# Minibinder variants against coatomer subunit zeta

Target, coatomer subunit zeta: MDPGLSEPTLDVIKAIIIMDQDGHRILARYFDSAGALANEKAFEKTLFTKMGAAEVCMLEGLTCVHRYNVDLHLFVIGSGNQNPLLFSATLNCFYDALSLLFRKSVEKRALIDQLDTVFLILDEICDNGMILETDGNAVFSRLAIRGGDEDQNVSQLLQSAKDQLKWSLLK

Starting binder: PSERERVFEELLRQNARAVERARRKGVGRGAVQLPNGAVLMLLVARGAVDVIYIGEDLENWRYPLADPALRRRLERLVDEVLRR

The two are predicted to dock like this:
Amino acid sequence: MDPGLSEPTLDVIKAIIIMDQDGHRILARYFDSAGALANEKAFEKTLFTKMGAAEVCMLEGLTCVHRYNVDLHLFVIGSGNQNPLLFSATLNCFYDALSLLFRKSVEKRALIDQLDTVFLILDEICDNGMILETDGNAVFSRLAIRGGDEDQNVSQLLQSAKDQLKWSLLK
Amino acid sequence: PSERERVFEELLRQNARAVERARRKGVGRGAVQLPNGAVLMLLVARGAVDVIYIGEDLENWRYPLADPALRRRLERLVDEVLRR
Repeated sequence: MDPGLSEPTLDVIKAIIIMDQDGHRILARYFDSAGALANEKAFEKTLFTKMGAAEVCMLEGLTCVHRYNVDLHLFVIGSGNQNPLLFSATLNCFYDALSLLFRKSVEKRALIDQLDTVFLILDEICDNGMILETDGNAVFSRLAIRGGDEDQNVSQLLQSAKDQLKWSLLK
Repeated sequence: PSERERVFEELLRQNARAVERARRKGVGRGAVQLPNGAVLMLLVARGAVDVIYIGEDLENWRYPLADPALRRRLERLVDEVLRR
């Protein structure tokens, strides 16, 4: 028996995160923690600072992949012993699904306007650290079938919160 | 009825609605707005119910209700908001 071999696992994704251009969270999903807010905020600050413009970085034993535009920074964080291409595929799946949802570039205002659907997209891609889907078209198509005007209460409440809490004014 | 009772009654109603939708459609959603304007968004899929608190400056935190410790933290958070 070779004691140096690590067993492969299916739970390879540790987090998926979107930040604004200043490094403030727009949304995040963590899979391997109890969700302690202070720890997540500290990690996100370090991630944004260390990552800069890099597409791939090792941070605290984790592999971090990164895609950004003028508005947003998107990250997939995974186990340091796994192929980074798995994480890039996951990130690209997410970006592609968002592009289909918005029918244009992935921008902060569009994310905020459809925040509930964005969370649903994220949950279609990854669950319990396991990659469920890498095809953005498949993700979007499944949500388009499930989506409808049955959830108007959620949309109205999110719109009210956006106005009252001034989410649309975030820079 | 107290404001706390009203909020938790609405959470239960939204949860029941979201679970029923998830049973039919595979996913369900619900939302409750708190007096400070923040939203508790319920996401139901694959037999799990998660609540996401979304507040000022998009401060957000996710509470999987299957975890008793996180469920208690959500309840404390809601109680704190309702005291203000």

Binding has not been measured; all structures and outcomes here are computed predictions.

## Round 1: lysine in place of Glu56 and Arg62

The two lysines are predicted to impair binding severely, leaving no reliable pose. Binder Glu56 only grazes target Leu165, whereas binder Arg62 packs against target Arg29 and forms a salt bridge with target Asp123. Lysine keeps that charge but lacks arginine's flat guanidinium group, which may matter, although either mutation could be responsible.

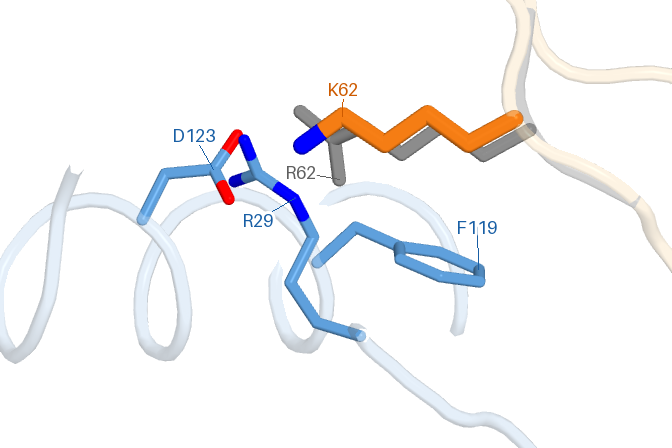
Lysine (orange) in place of Arg62 (gray), overlaid on the earlier pose, with target Arg29, Phe119 and Asp123 (blue). Here and below, any dashes link polar atoms that lie close in one sampled model; some don't hold up in repeat predictions, and the text doesn't count them.

## Round 2: serine in place of Asn36, aspartate in place of Glu59

Adding these mutations should tighten binding, and both carry forward. Binder position 36 still skims target Gln164 and Leu165, and the shorter acid still pairs with target Lys41. Elsewhere, binder Asp57 gains contact with target Leu170, while binder Lys25 loses its bridge to target Glu150. These contacts do not clearly explain the gain.

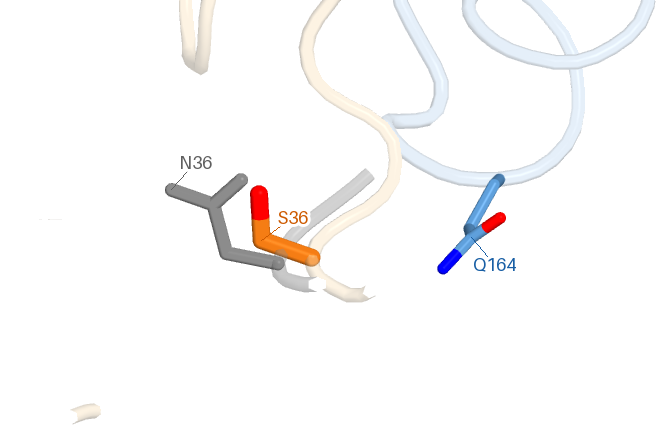
Serine in place of Asn36, with target Gln164.

## Round 3: histidine in place of Arg29, glutamate in place of Trp61

Carrying this pair, the binder is expected to bind far worse than the running best and cannot be placed confidently. Binder Arg29 bridges to target Asp116 and Asp151, while binder Trp61 rests against target Glu40 and Lys41. Mostly neutral histidine probably forfeits those bridges, and glutamate may repel Glu40.

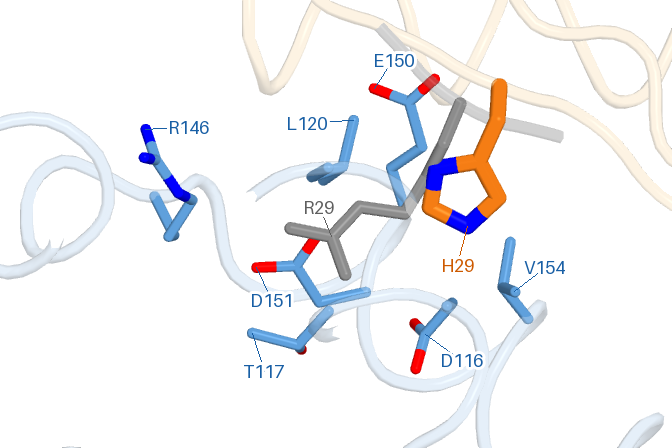
Histidine in place of Arg29 on the earlier pose, with target Asp116, Leu120 and Asp151.

## Round 4: glycine in place of Val32, proline in place of Leu43

Modelled target engagement falls sharply, with no dependable pose. Binder Val32 only brushes target Leu157, but binder Leu43 packs against target Phe119 and Leu120. Both sit in strands, which glycine and proline tend to destabilize, so the fold may suffer along with the packing.

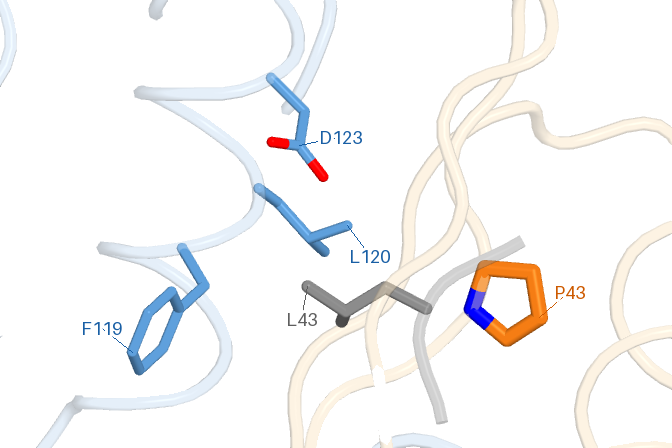
Proline in place of Leu43 on the earlier pose, with target Phe119 and Leu120.

## Round 5: aspartate in place of Ala38

With this aspartate, the binder should attach far less firmly, and its placement becomes uncertain. Ala38, in the binder's second strand, lightly touches target Leu165. A charge may be poorly tolerated beside that nonpolar surface.

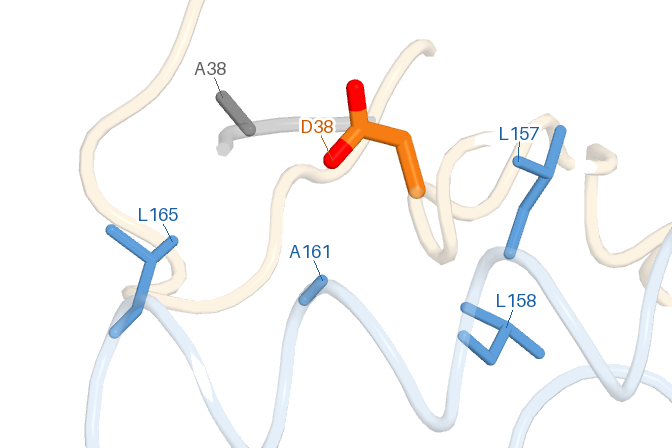
Aspartate in place of Ala38 on the earlier pose, with target Ala161 and Leu165.

## Round 6: serine in place of Pro35 and Arg46

The prediction for these loop serines is greatly impaired binding, without a trustworthy pose. Binder Pro35 hydrogen-bonds through its backbone to target Gln164. Binder Arg46 bonds to the backbone of target Asp123 and pairs with target Asp127. Serine offers neither proline's rigidity nor arginine's reach and charge, and either loss could matter.

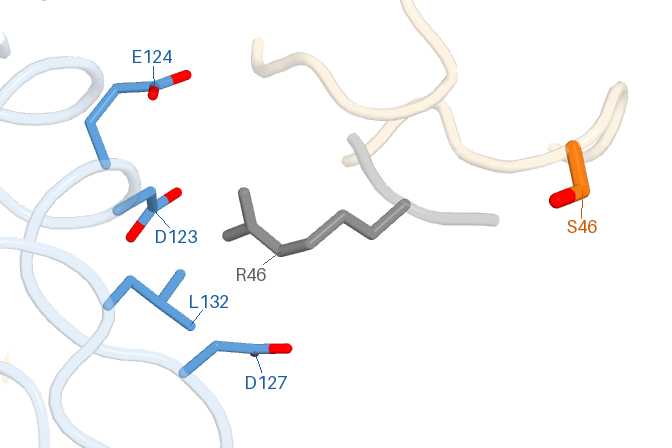
Serine in place of Arg46 on the earlier pose, with target Asp123 and Asp127.

## Round 7: serine in place of Gly37

Adding this serine should make binding much weaker, and no convincing complex emerges. Binder Gly37 lies just against target Ala161, Gln164 and Leu165. There may be no room for a side chain, or the backbone may need a conformation that favors glycine.

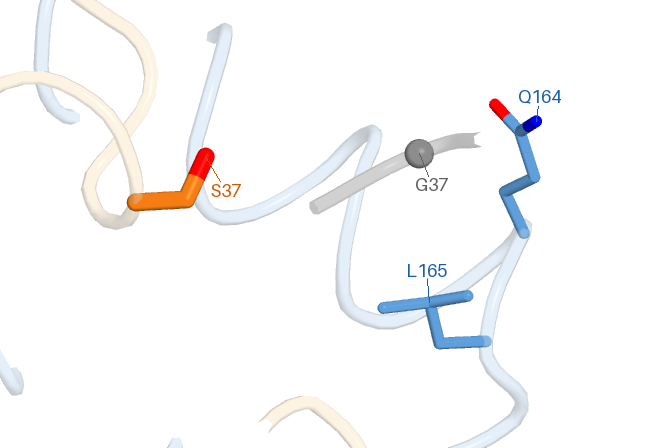
Serine in place of Gly37 on the earlier pose, with target Gln164 and Leu165.

## Round 8: glutamine in place of Arg29

Carrying glutamine here, the binder is predicted to bind far worse than the running best, with no reliable placement. Glutamine is long and polar but cannot form arginine's salt bridges to target Asp116 and Asp151. This isolated mutation suggests that the positive charge matters.

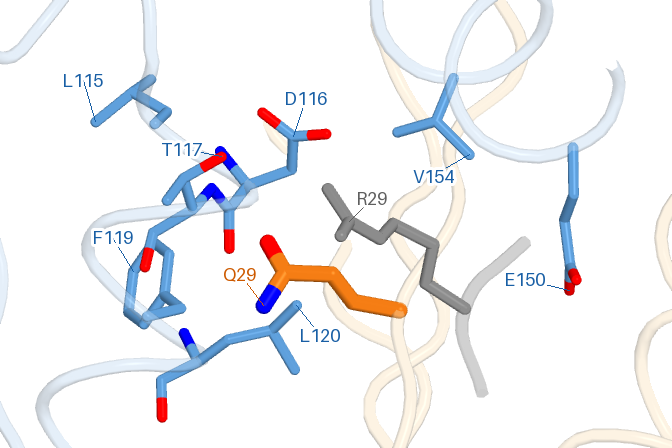
Glutamine in place of Arg29 on the earlier pose, with target Asp116 and Leu120.

## Round 9: threonine in place of Asp59

The computed effect is greatly reduced engagement and an unresolved pose. Both glutamate and aspartate at this position in the binder's fourth strand pair with target Lys41, so threonine's lack of charge is a likely cause.

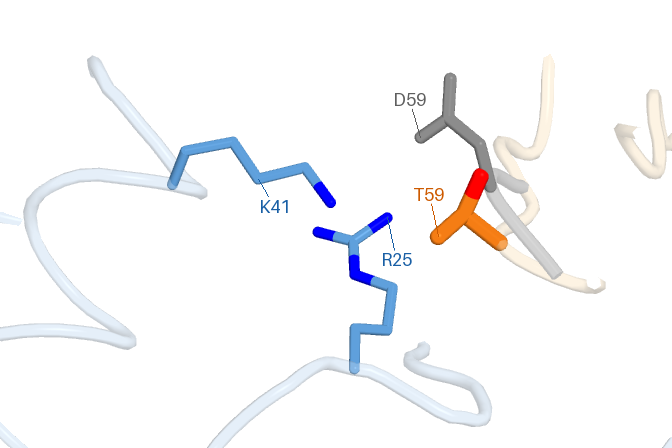
Threonine in place of Asp59 on the earlier pose, with target Arg25 and Lys41.

## Round 10: glutamate in place of Arg21

With this charge reversal, the binder is expected to attach much less firmly and has no credible pose. Arg21, on its first helix, lies against target Glu150 in a salt bridge. Glutamate probably turns that attraction into repulsion.

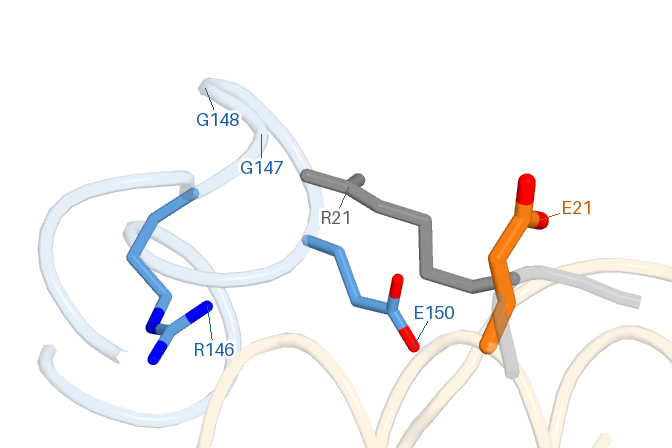
Glutamate in place of Arg21 on the earlier pose, with target Arg146 and Glu150.

## Round 11: alanine in place of Ile54

The prediction for alanine is greatly improved binding, and it joins the running best. Ile54, in the binder's third strand, contacts target Leu115 and Trp167; alanine instead meets target Leu165 as the pose shifts.

Binder Val27 takes over contact with target Leu120 from binder Arg29. Binder Arg29 and Ala31 both reach target Leu158, giving up target Asp151 and Val154 respectively. The smaller side chain may let the target helix bearing Leu158 and Leu165 settle more snugly against the sheet.

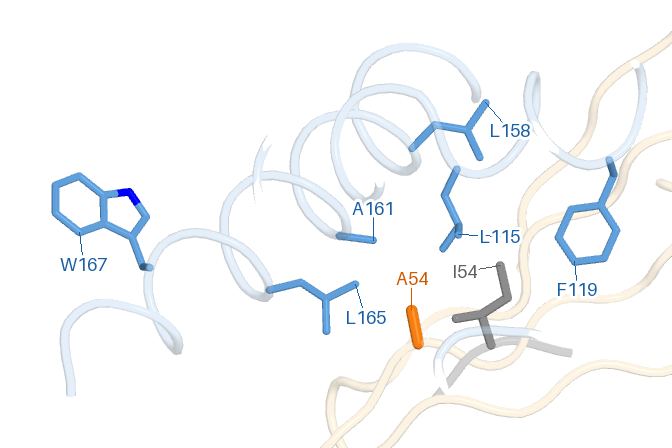
Alanine in place of Ile54, with target Leu115, Leu158, Leu165 and Trp167.

## Round 12: lysine in place of Gln33, glutamate in place of Asn60

Adding this pair should weaken binding greatly. Binder Gln33 rests on target Leu157, whereas lysine finds no lasting partner. Binder Asn60 contacts target Phe119 and hydrogen-bonds to the backbone of target Ala28; glutamate instead pairs with target Lys162. The pose shifts, and binder Val39, Arg46 and Asp50 lose contacts while binder Met41 reaches target Ala161. The new interactions apparently cannot repay the losses.

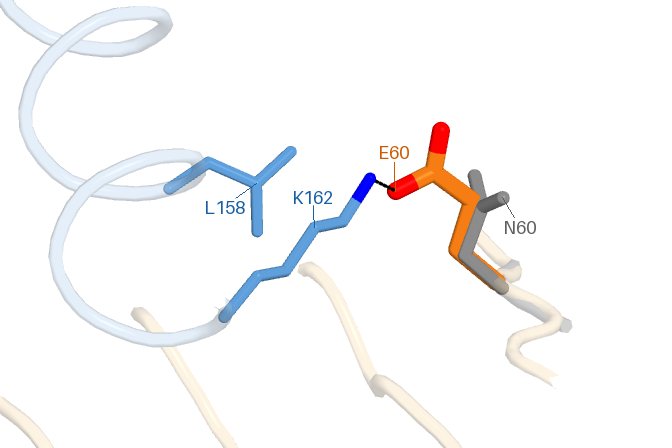
Glutamate in place of Asn60, with the old binder overlaid on the new pose beside target Leu158 and Lys162.

## Round 13: lysine in place of Arg17

Carrying this lysine, the binder should bind about as well as the running best, which stays unchanged. The salt bridge to target Asp151 survives, and binder Arg29 gains one to target Glu150. Either positive side chain seems adequate at this helix position.

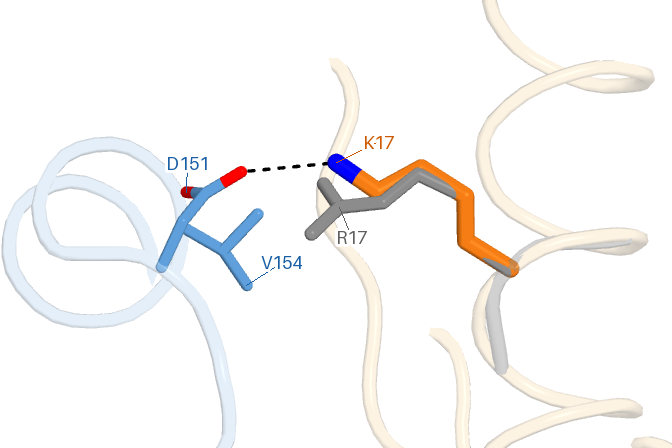
Lysine in place of Arg17, with target Asp151 and Val154.

## Round 14: leucine in place of Arg24, histidine in place of Arg29

Predicted engagement drops far below the running best, with no secure pose. Binder Arg24 has no persistent target contact, while binder Arg29 pairs with target Asp116 and touches target Leu158. Given round 8, losing Arg29 is the likelier cause, though leucine may contribute.

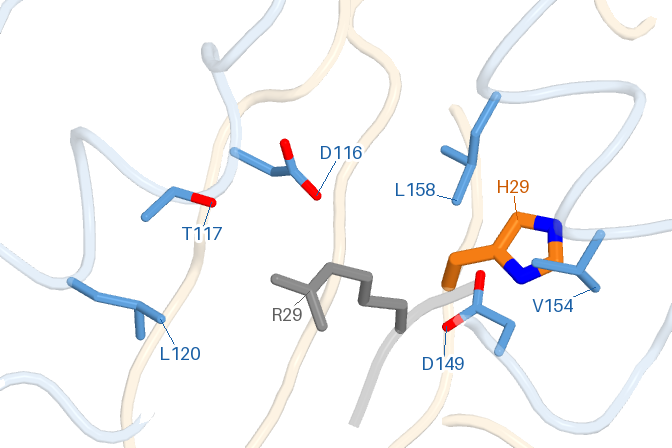
Histidine in place of Arg29 on the earlier pose, with target Asp116 and Leu158.

## Round 15: arginine in place of Gln14, tyrosine in place of Lys25

With these helix mutations, the binder is expected to attach about as firmly, and neither is kept. Binder position 14 remains peripheral, grazing target Val154 and now Asp151. Unlike the lysine, binder Tyr25 packs against target Arg146 and makes a backbone hydrogen bond to it, without evident net benefit.

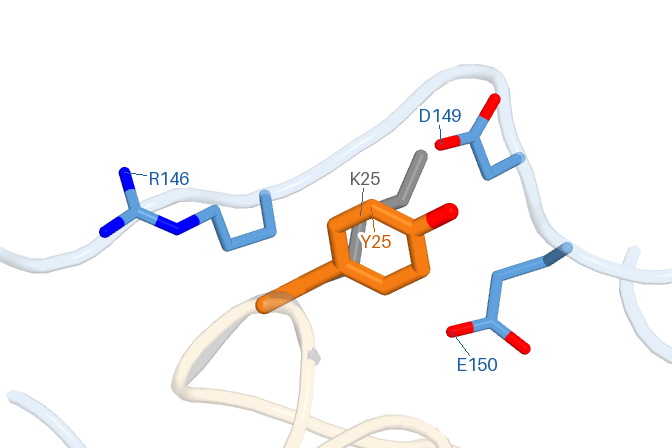
Tyrosine in place of Lys25, with target Arg146, Asp149 and Glu150.

## The overall design and the target's preferences

The best variant has serine in place of Asn36, aspartate in place of Glu59 and alanine in place of Ile54. Its interface is confidently modelled, and it is predicted to bind far better than the start.

Final binder: PSERERVFEELLRQNARAVERARRKGVGRGAVQLPSGAVLMLLVARGAVDVIYAGEDLDNWRYPLADPALRRRLERLVDEVLRR

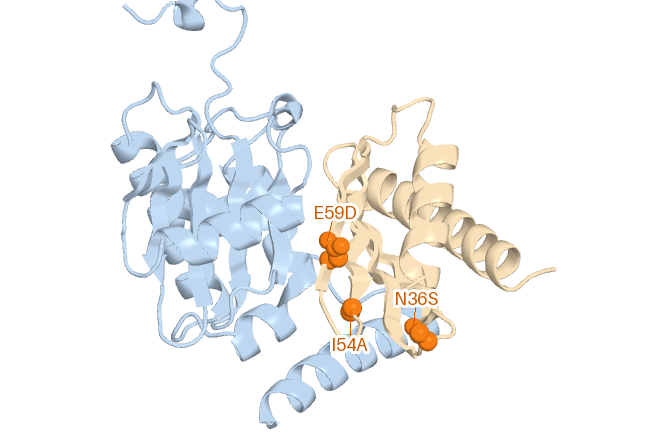
The final complex, with the target pale blue, the binder pale orange and the changed side chains as orange spheres.

The predictions favor a nonpolar sheet face, with binder Ala31, Val39, Met41, Leu43 and Ile52 covering target Leu115, Phe119, Leu120, Leu157 and Leu158. Near target Leu165 they prefer small residues: binder Gly37, Ala38 and Ala54.

Around that face, they favor complementary charges. The clearest cases are binder Arg21 opposite target Glu150, binder Arg29 opposite target Asp116, and an acid at binder position 59 for target Lys41. Binder position 17 accepts arginine or lysine. Binder Arg46, Asn60 and Arg62 also look worth keeping, though, like Leu43, they are tested only in paired mutations.

The predictions argue against neutralizing or reversing these charges, enlarging binder positions 37 and 38 with polar side chains, and introducing strand-breaking residues into the sheet.